Interviewer: The target is a UspA domain protein from Methanomicrobiaceae.

Its sequence is: MLRKILVACDGSLQSEKALIAAIEDCMAEDSELHIVHIMNIKKFSAIDSESSYDGVESPHDISRKFLEKNRDETVNMIDRVCRGRDMIYTLHVKGGDPRHEIIDLAAETSADLIVMGSTGKGLGSRILLGSVSAYVSVHSPVSALIVK

The starting minibinder is: QSLKEIMYERYQEALKEFNNFEKEAEKIKNDKLRKYILKLIKHLKKWFIDSYNELMKAVDNGELSEPDAIWTFLSIISTALANFIILALLLAQA

Backbone model:
């Protein structure tokens, strides 16, 4: 049975480092690579509104554009990194809460390891992986590797 | 420095950002747009304060493990920061 690694990528430098580490691990030990990007819709729910006024975009439209841009940049990074290393992968793009979606996908794919970037730089990180990596570290049913 | 002290310091830093957003929104000349953006800022600020107070109450009552308190706090802060991006872009368009 081929070993399965699930990498969570949000487009940050730490998530790129996590992907590179996972690829190196896959090459050292014949492994199936799965990569997930979560469009974190819930993160913007506090002021989500479809209303607009006087030449400004609605909060909903702004948040959607940010999520789509981050998705596209993340997918482009994944493609660049994997092509540069001749690495075959399965990409999963999902909407939802990254904390739950990452763990659920690990179960669905029967992943042996979750790999993700760290938020060791505190609350100033624009990727916000601090809460996600903390949650996964506590609640994951499988081993997790947090890459700094 | 205790976990609660660290959380309070970060909470206070985020509160300063809400106040800065309010001050910038008060400068908007279009009355309807100014009132709309201020309403959004105040709604997010209330959510933030209420969420922090609920977390601290649960911590004080022993209702949360330390790891659960930590990730909950990080979630509250990360949500506030994400919505600050939305507020900044709204203000730039105003």
């Amino acid at each position: 049975m081929l070993r399965k690694i699930l990498v969570a990528c949000d487009g940050s430098l730490q998530s790129e480092k996590a992907l590179i580490a996972a690829i190196e691990d896959c090459m050292a030990e014949d492994s199936e690579l799965h990569i997930v990007h979560i469009m974190n819709i819930k993160k913007f729910s506090a002021i989500d509104s479809e209303s607009s006024y006087d030449g400004v975009e609605s909060p909903h439209d702004i948040s959607r554009k940010f999520l789509e841009k981050n998705r596209d940049e993340t997918v482009n990074m994944i493609d660049r990194v994997c092509r540069g290393r001749d690495m075959i992968y399965t990409l999963h793009v999902k909407g939802g809460d990254p904390r739950h979606e990452i763990i659920d996908l690990a179960a669905e794919t029967s992943a042996d390891l979750i790999v993700m970037g760290s938020t060791g730089k505190g609350l100033g990180s624009r990727i916000l992986l601090g809460s996600v990596s903390a949650y996964v570290s506590v609640h994951s049913p499988v081993s997790a590797l947090i890459v700094k | 420095q205790s976990l609660k002290e660290i959380m309070y310091e970060r909470y206070q830093e985020a509160l300063k950002e809400f106040n800065n957003f309010e001050k910038e929104a008060e400068k908007i000349k279009n009355d309807k747009l100014r009132k709309y953006i201020l309403k959004l800022i105040k709604h997010l600020k209330k959510w933030f304060i209420d969420s922090y107070n609920e977390l601290m109450k649960a911590v004080d009552n022993g209702e949360l493990s330390e790891p659960d308190a930590i990730w909950t706090f990080l979630s509250i802060i990360s949500t506030a920061l994400a919505n600050f991006i939305i507020l900044a872009l709204l203000l730039a368009q105003a």

Every structure and binding outcome here is a computed prediction, with nothing measured.

The first candidate changes the binder with L44M. Is that a gain, a loss or a wash?

Designer: A predicted loss. L44, in the binder's second helix, rests against the target's I47, and with methionine there is no reliable bound arrangement to inspect. Both side chains are hydrophobic, so branched leucine may simply fit better than a longer, more flexible chain. The starting design remains the parent, the best so far and the basis for the next candidate.

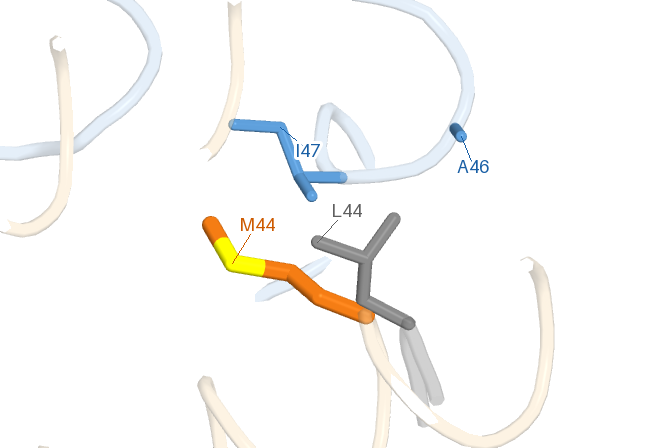
L44M near target A46 and I47, with the old side chain gray, the new one orange and target residues blue. Each close-up shows one of several predicted models, with close polar atoms joined by dashes; the text follows the consensus of the predictions, so the two can differ.

Interviewer: Does L74K together with A82S tend to improve binding or spoil it?

Designer: It is predicted to spoil it, and neither change is kept. In the binder's third helix, L74 lies against target S131, and A82 against target K43 and F44. The candidate cannot be placed on the target with confidence. Burying a charge or a hydroxyl could be costly, but I can't separate their effects.

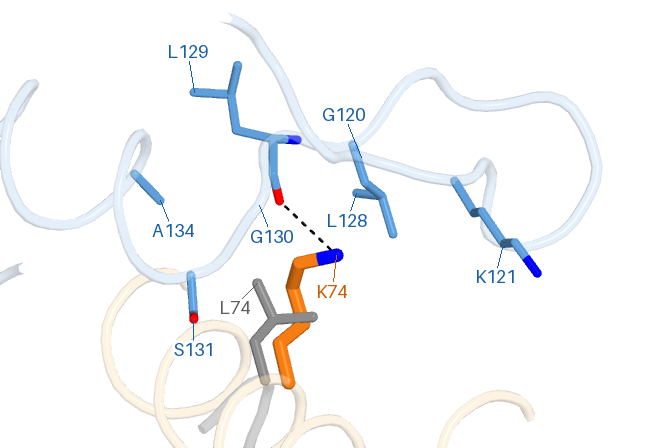
L74K beside target L129, G130, S131 and their neighbors.

Interviewer: Is binding preserved, improved or reduced after A82W alone?

Designer: Reduced, by prediction, so alanine stays. Its methyl group tucks against target K43 and F44, while the tryptophan version yields no trustworthy complex. My inference is that there is too little room for the large ring.

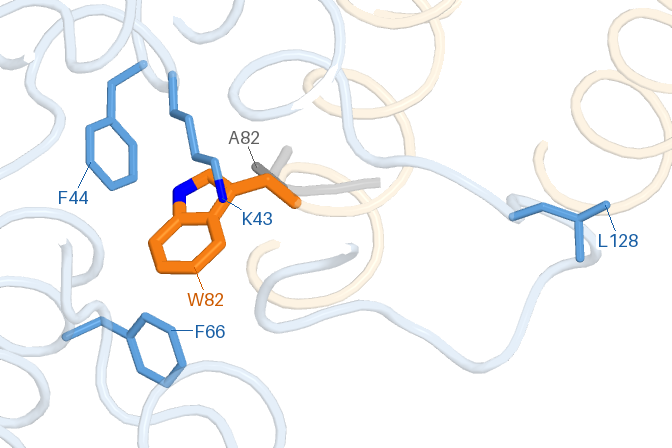
A82W among target K43, F44, F66 and L128.

Interviewer: A quick check on S75D: gain, loss or wash?

Designer: A predicted gain. S75, in the binder's third helix, only grazes target K43, R99 and S131. Aspartate forms salt bridges with K43 and R99, so its negative charge appears to suit this positive patch. Nearby, binder T79 gains a hydrogen bond to target K43. This candidate becomes the parent.

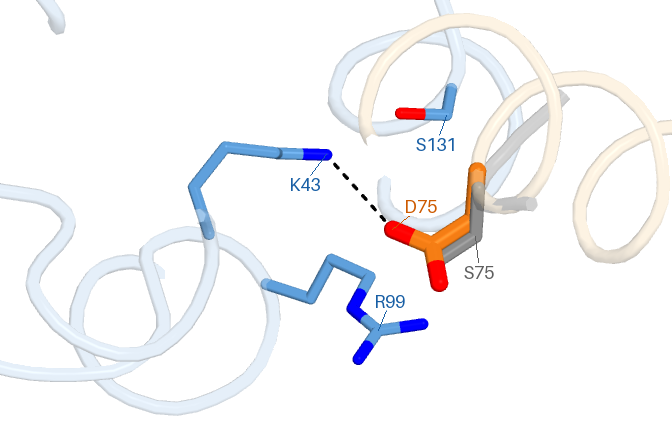
S75D with target K43, R99 and S131.

Interviewer: Would S78E improve binding or spoil it?

Designer: It is predicted to improve it greatly. The serine, also in the third helix, hydrogen-bonds to target K43. Glutamate makes that a salt bridge, lies against target L123 and S131, and hydrogen-bonds to both the backbone and side chain of S131. Its longer reach probably matters alongside its charge. Binder W71 loses contact with target H139, but S78E is carried forward.

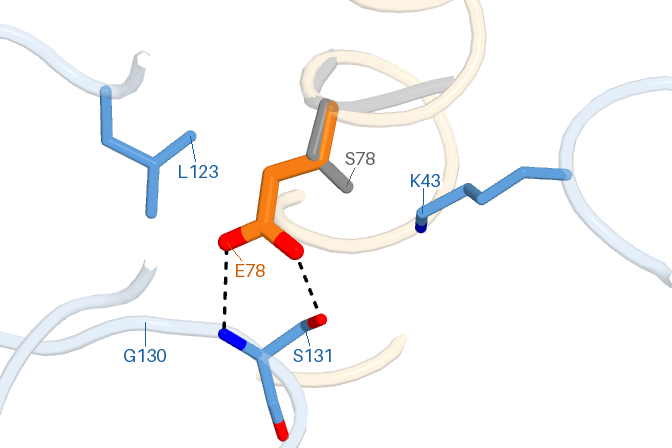
S78E with target K43, L123, G130 and S131.

Interviewer: After D75W, is binding preserved, improved or reduced?

Designer: Modelled binding is reduced. Tryptophan leans on target R99 but gives up the aspartate's salt bridges to K43 and R99, and binder T79 loses its hydrogen bond to target K43. Charge pairing seems worth more here than a broad aromatic surface. The parent keeps D75.

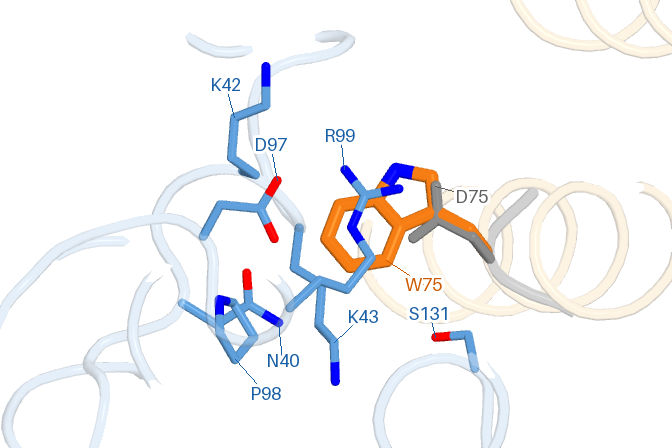
D75W near target K42, K43, R99 and S131.

Interviewer: W47H with N83L: gain, loss or wash?

Designer: A computed gain, and both join the parent. In the second helix, histidine touches target A46 as tryptophan does. In the third, leucine gives up asparagine's hydrogen bond to the backbone of target K43 but stays against F44 and I47, hydrophobic neighbors that may prefer it. Contacts also shift elsewhere, with binder Y36 trading a hydrogen bond to target S49 for bonds to S51 and the S52 backbone. Neither change can take the credit alone.

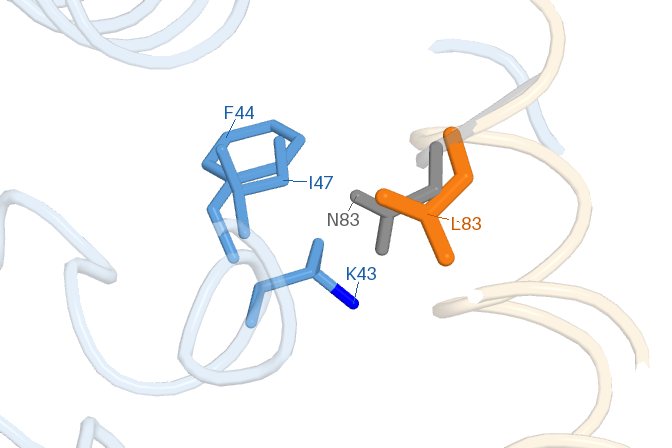
N83L beside target K43, F44 and I47.

Interviewer: Does W71I tend to help binding or harm it?

Designer: It seems to do neither in the prediction. W71, in the binder's third helix, covers target R99, A134 and Y135. Isoleucine keeps A134 and Y135 and exchanges R99 for V138, while binder D75 gains a salt bridge to target K42. A smaller hydrophobic side chain apparently serves about as well. The parent is unchanged.

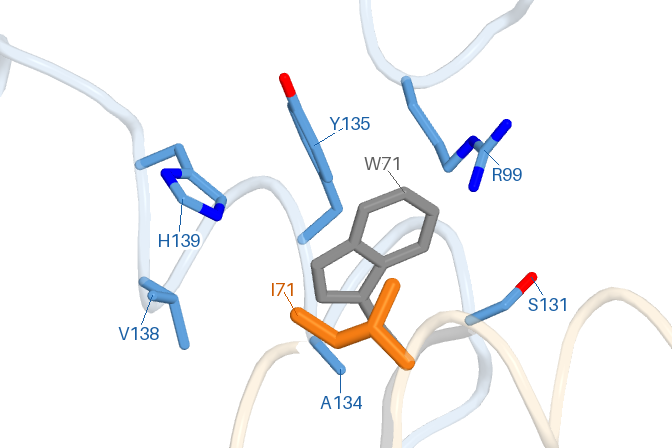
W71I near target R99, A134, Y135 and V138.

Interviewer: Is binding preserved, improved or reduced following N30M?

Designer: Preserved, as modelled. This binder loop position only brushes target Y53 with either side chain, so the added hydrophobic surface probably has little to rest on. The change is not kept.

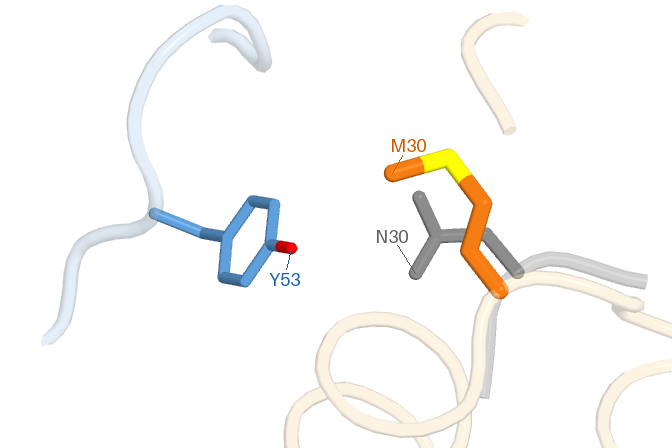
N30M beside target Y53.

Interviewer: How about E13D: gain, loss or wash?

Designer: A predicted wash. E13, in the binder's first helix, is marginally within reach of target R126, and the shorter aspartate has no lasting contact. Opposite charges likely contribute little when they scarcely meet. The parent keeps E13.

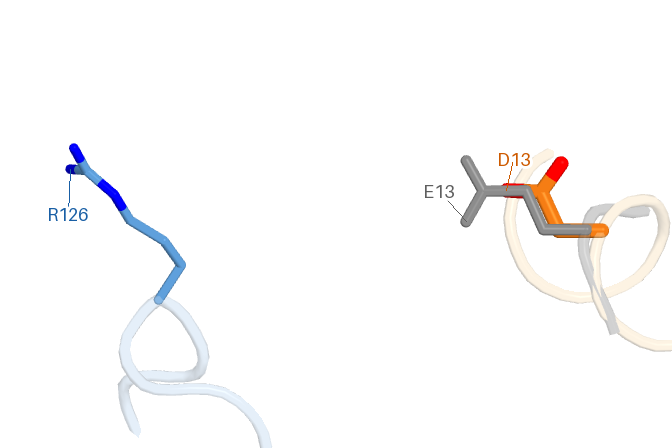
E13D near target R126.

Interviewer: Can you tell me whether I86V improves or spoils binding?

Designer: It is expected to do neither. I86, in the binder's third helix, nestles among target F44, P59, I62, S63 and F66. Valine, a carbon smaller, loses F66 but picks up I47, and binder L83 slips off target F44. This largely hydrophobic patch seems to tolerate the trim. The parent retains isoleucine.

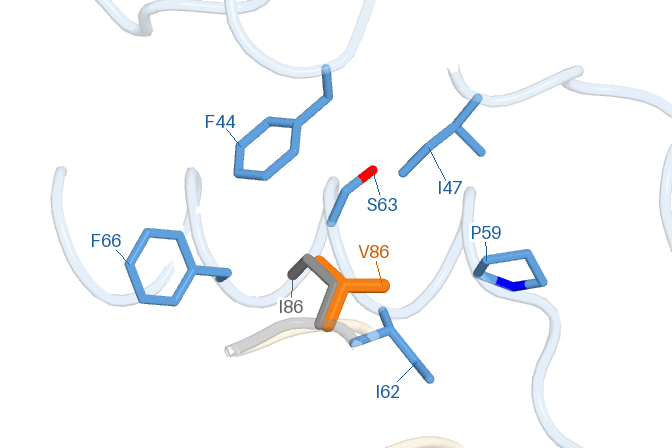
I86V among target F44, I47, P59, I62, S63 and F66.

Interviewer: With W71I and I86V together, is binding preserved, improved or reduced?

Designer: Predicted binding is preserved. Each behaves as it does alone: binder I71 reaches target V138 in place of R99, and binder V86 meets target I47 in place of F66. The pair shows no added benefit, so the parent stands.

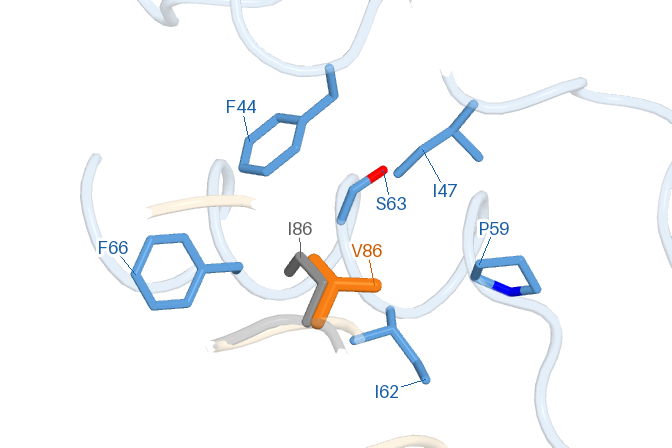
I86V with target residues including F44, I47 and F66.

Interviewer: A69T paired with I86V: gain, loss or wash?

Designer: A computed wash, and neither is carried forward. Position 69 is in the binder's third helix but makes no consistent target contact as alanine or threonine. Valine repeats its exchange of target F66 for I47, which fits an outcome like that of I86V alone.

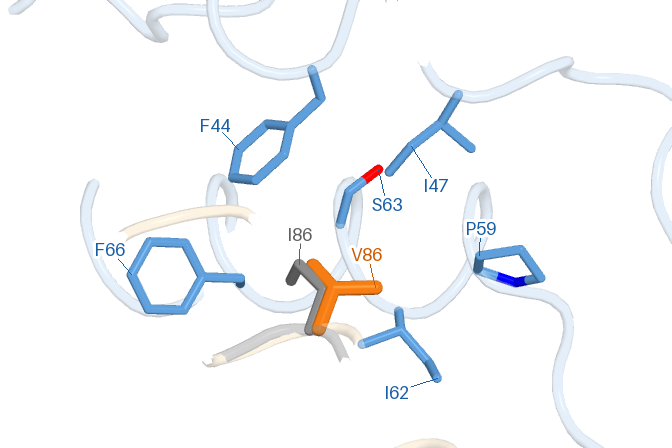
I86V near target residues including P59, I62 and S63.

Interviewer: Does L40T combined with W71I tend to improve binding or spoil it?

Designer: It is predicted to improve it, and both enter the parent. Position 40, in the binder's second helix, touches target P59 before and after, while isoleucine at 71 again meets target A134, Y135 and V138. Binder L44 gains contact with target I47, and binder L90 with target P59. Binder D75 switches its salt bridge from target R99 to K42, and binder Y36 loses its hydrogen bonds to target S51 and S52.

Since W71I alone is neutral on the same parent, L40T appears to make the difference, by itself or in combination. Its own contact doesn't explain why, though a smaller residue might let its neighbors settle differently.

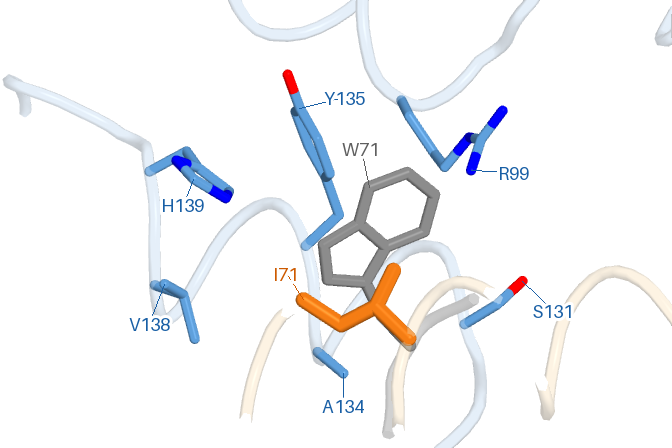
W71I with target residues including A134, Y135 and V138.

Interviewer: Is binding preserved, improved or reduced following I86H and L90E?

Designer: Sharply reduced, in the prediction. In the binder's third helix, I86 contacts target F44, P59, I62, S63 and F66, and L90 contacts target P59 and I62. Each replacement holds on to I62 alone. The binder shifts, and its A82 comes away from target K43. Polar and charged groups probably suit this oily surface poorly, though I can't divide the blame. Both are dropped.

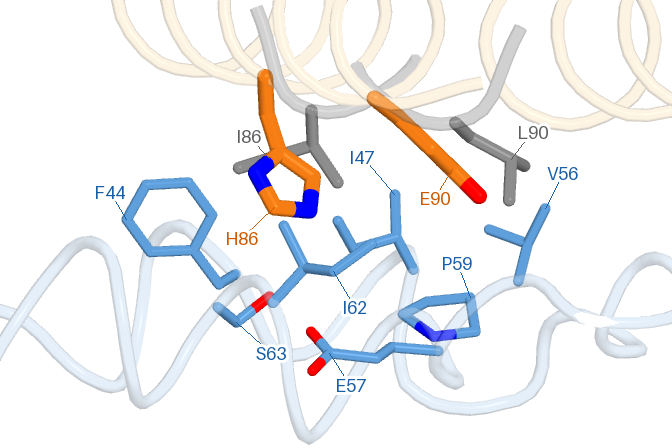
I86H and L90E near target F44, P59, I62 and S63.

Interviewer: A quick check on N30Y with K32L: gain, loss or wash?

Designer: A modelled wash. Tyrosine in the binder's loop loses asparagine's faint contact with target Y53. At position 32, in the second helix, leucine lies against Y53 just as lysine does, suggesting that this contact needs no charge. The parent stays as it is.

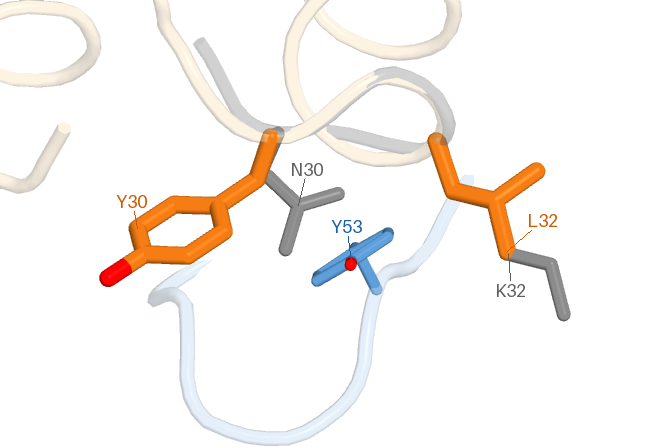
K32L and N30Y beside target Y53.

Interviewer: Would I85V with L89I improve binding or spoil it?

Designer: Neither, by prediction. Both sit in the binder's third helix. Valine only skims target F66, where isoleucine makes proper contact, and position 89 stays against target I62, although binder L90 loses touch with that residue. These conservative swaps seem tolerable, perhaps because the surface stays hydrophobic, but they are not kept.

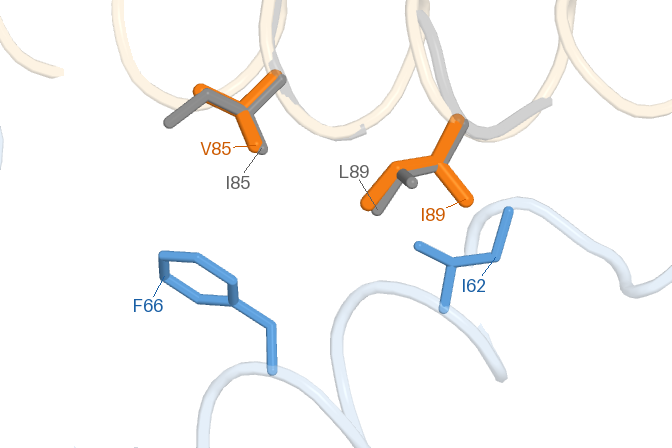
L89I and I85V with target I62 and F66.

Interviewer: After A82Q and Q93F, is binding preserved, improved or reduced?

Designer: Predicted binding is greatly reduced, so the parent stands. Glutamine at 82 keeps alanine's contacts with target K43 and F44, adding F66 and a hydrogen bond to the K121 backbone. Farther along the third helix, phenylalanine at 93 touches target E57 and I62 but loses glutamine's contact with V56 and its hydrogen bond to the E57 backbone. Binder D75 and E78 even gain salt bridges to target K43, so the contacts don't readily explain so large a fall. Crowding at 82 or the lost backbone bond could be responsible.

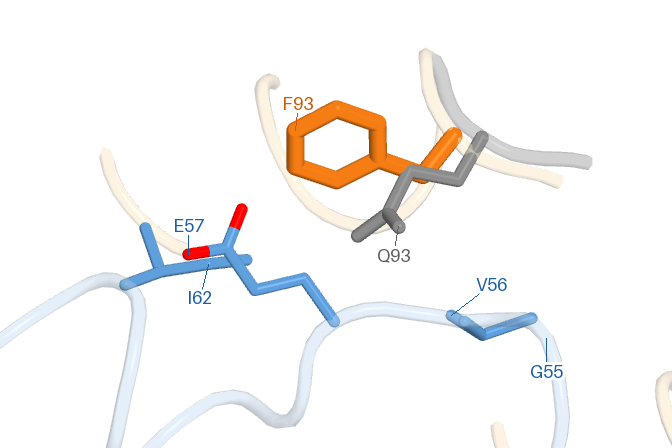
Q93F near target G55, V56, E57 and I62.

Interviewer: Which design ranks best overall?

Designer: The one carrying L40T, W47H, W71I, S75D, S78E and N83L. Its predicted binding is far better than the start's, and its interface is modelled with confidence.

Its sequence is: QSLKEIMYERYQEALKEFNNFEKEAEKIKNDKLRKYILKTIKHLKKHFIDSYNELMKAVDNGELSEPDAIITFLDIIETALALFIILALLLAQA

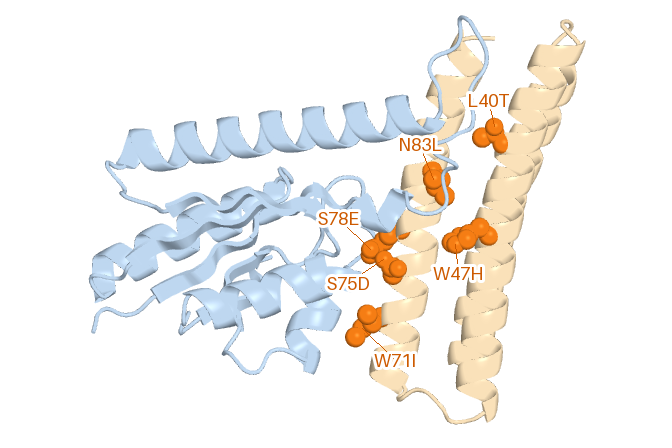
The final complex, with the target pale blue, the binder pale orange and side chains that differ from the start as orange spheres.

Interviewer: What does this target want from a binder?

Designer: The predictions favor a third helix with an acidic patch beside a hydrophobic face. Aspartate at binder position 75 sits by target K42, K43 and R99, pairing with K42 in the best design. Glutamate at 78, the change with the largest predicted gain, hydrogen-bonds to target S131.

They favor small alanine at 82 and aliphatic side chains at 83, 85, 86, 89 and 90, against target F44, I47, P59, I62 and F66, with some latitude in size. Isoleucine or tryptophan at 71 covers target A134 and Y135, and glutamine at 93 bonds to the backbone of target E57. In the second helix, the favored design has tyrosine at 36 along target S51 to Y53, threonine at 40 against P59 and leucine at 44 against A46 and I47.

The predictions argue against tryptophan at 75 or 82 and methionine at 44. Less certainly, because the changes come in pairs, they disfavor lysine at 74, polar or charged residues at 82, 86 and 90, and phenylalanine at 93. The changes at binder positions 13, 30 and 69, which hardly meet the target, make little predicted difference.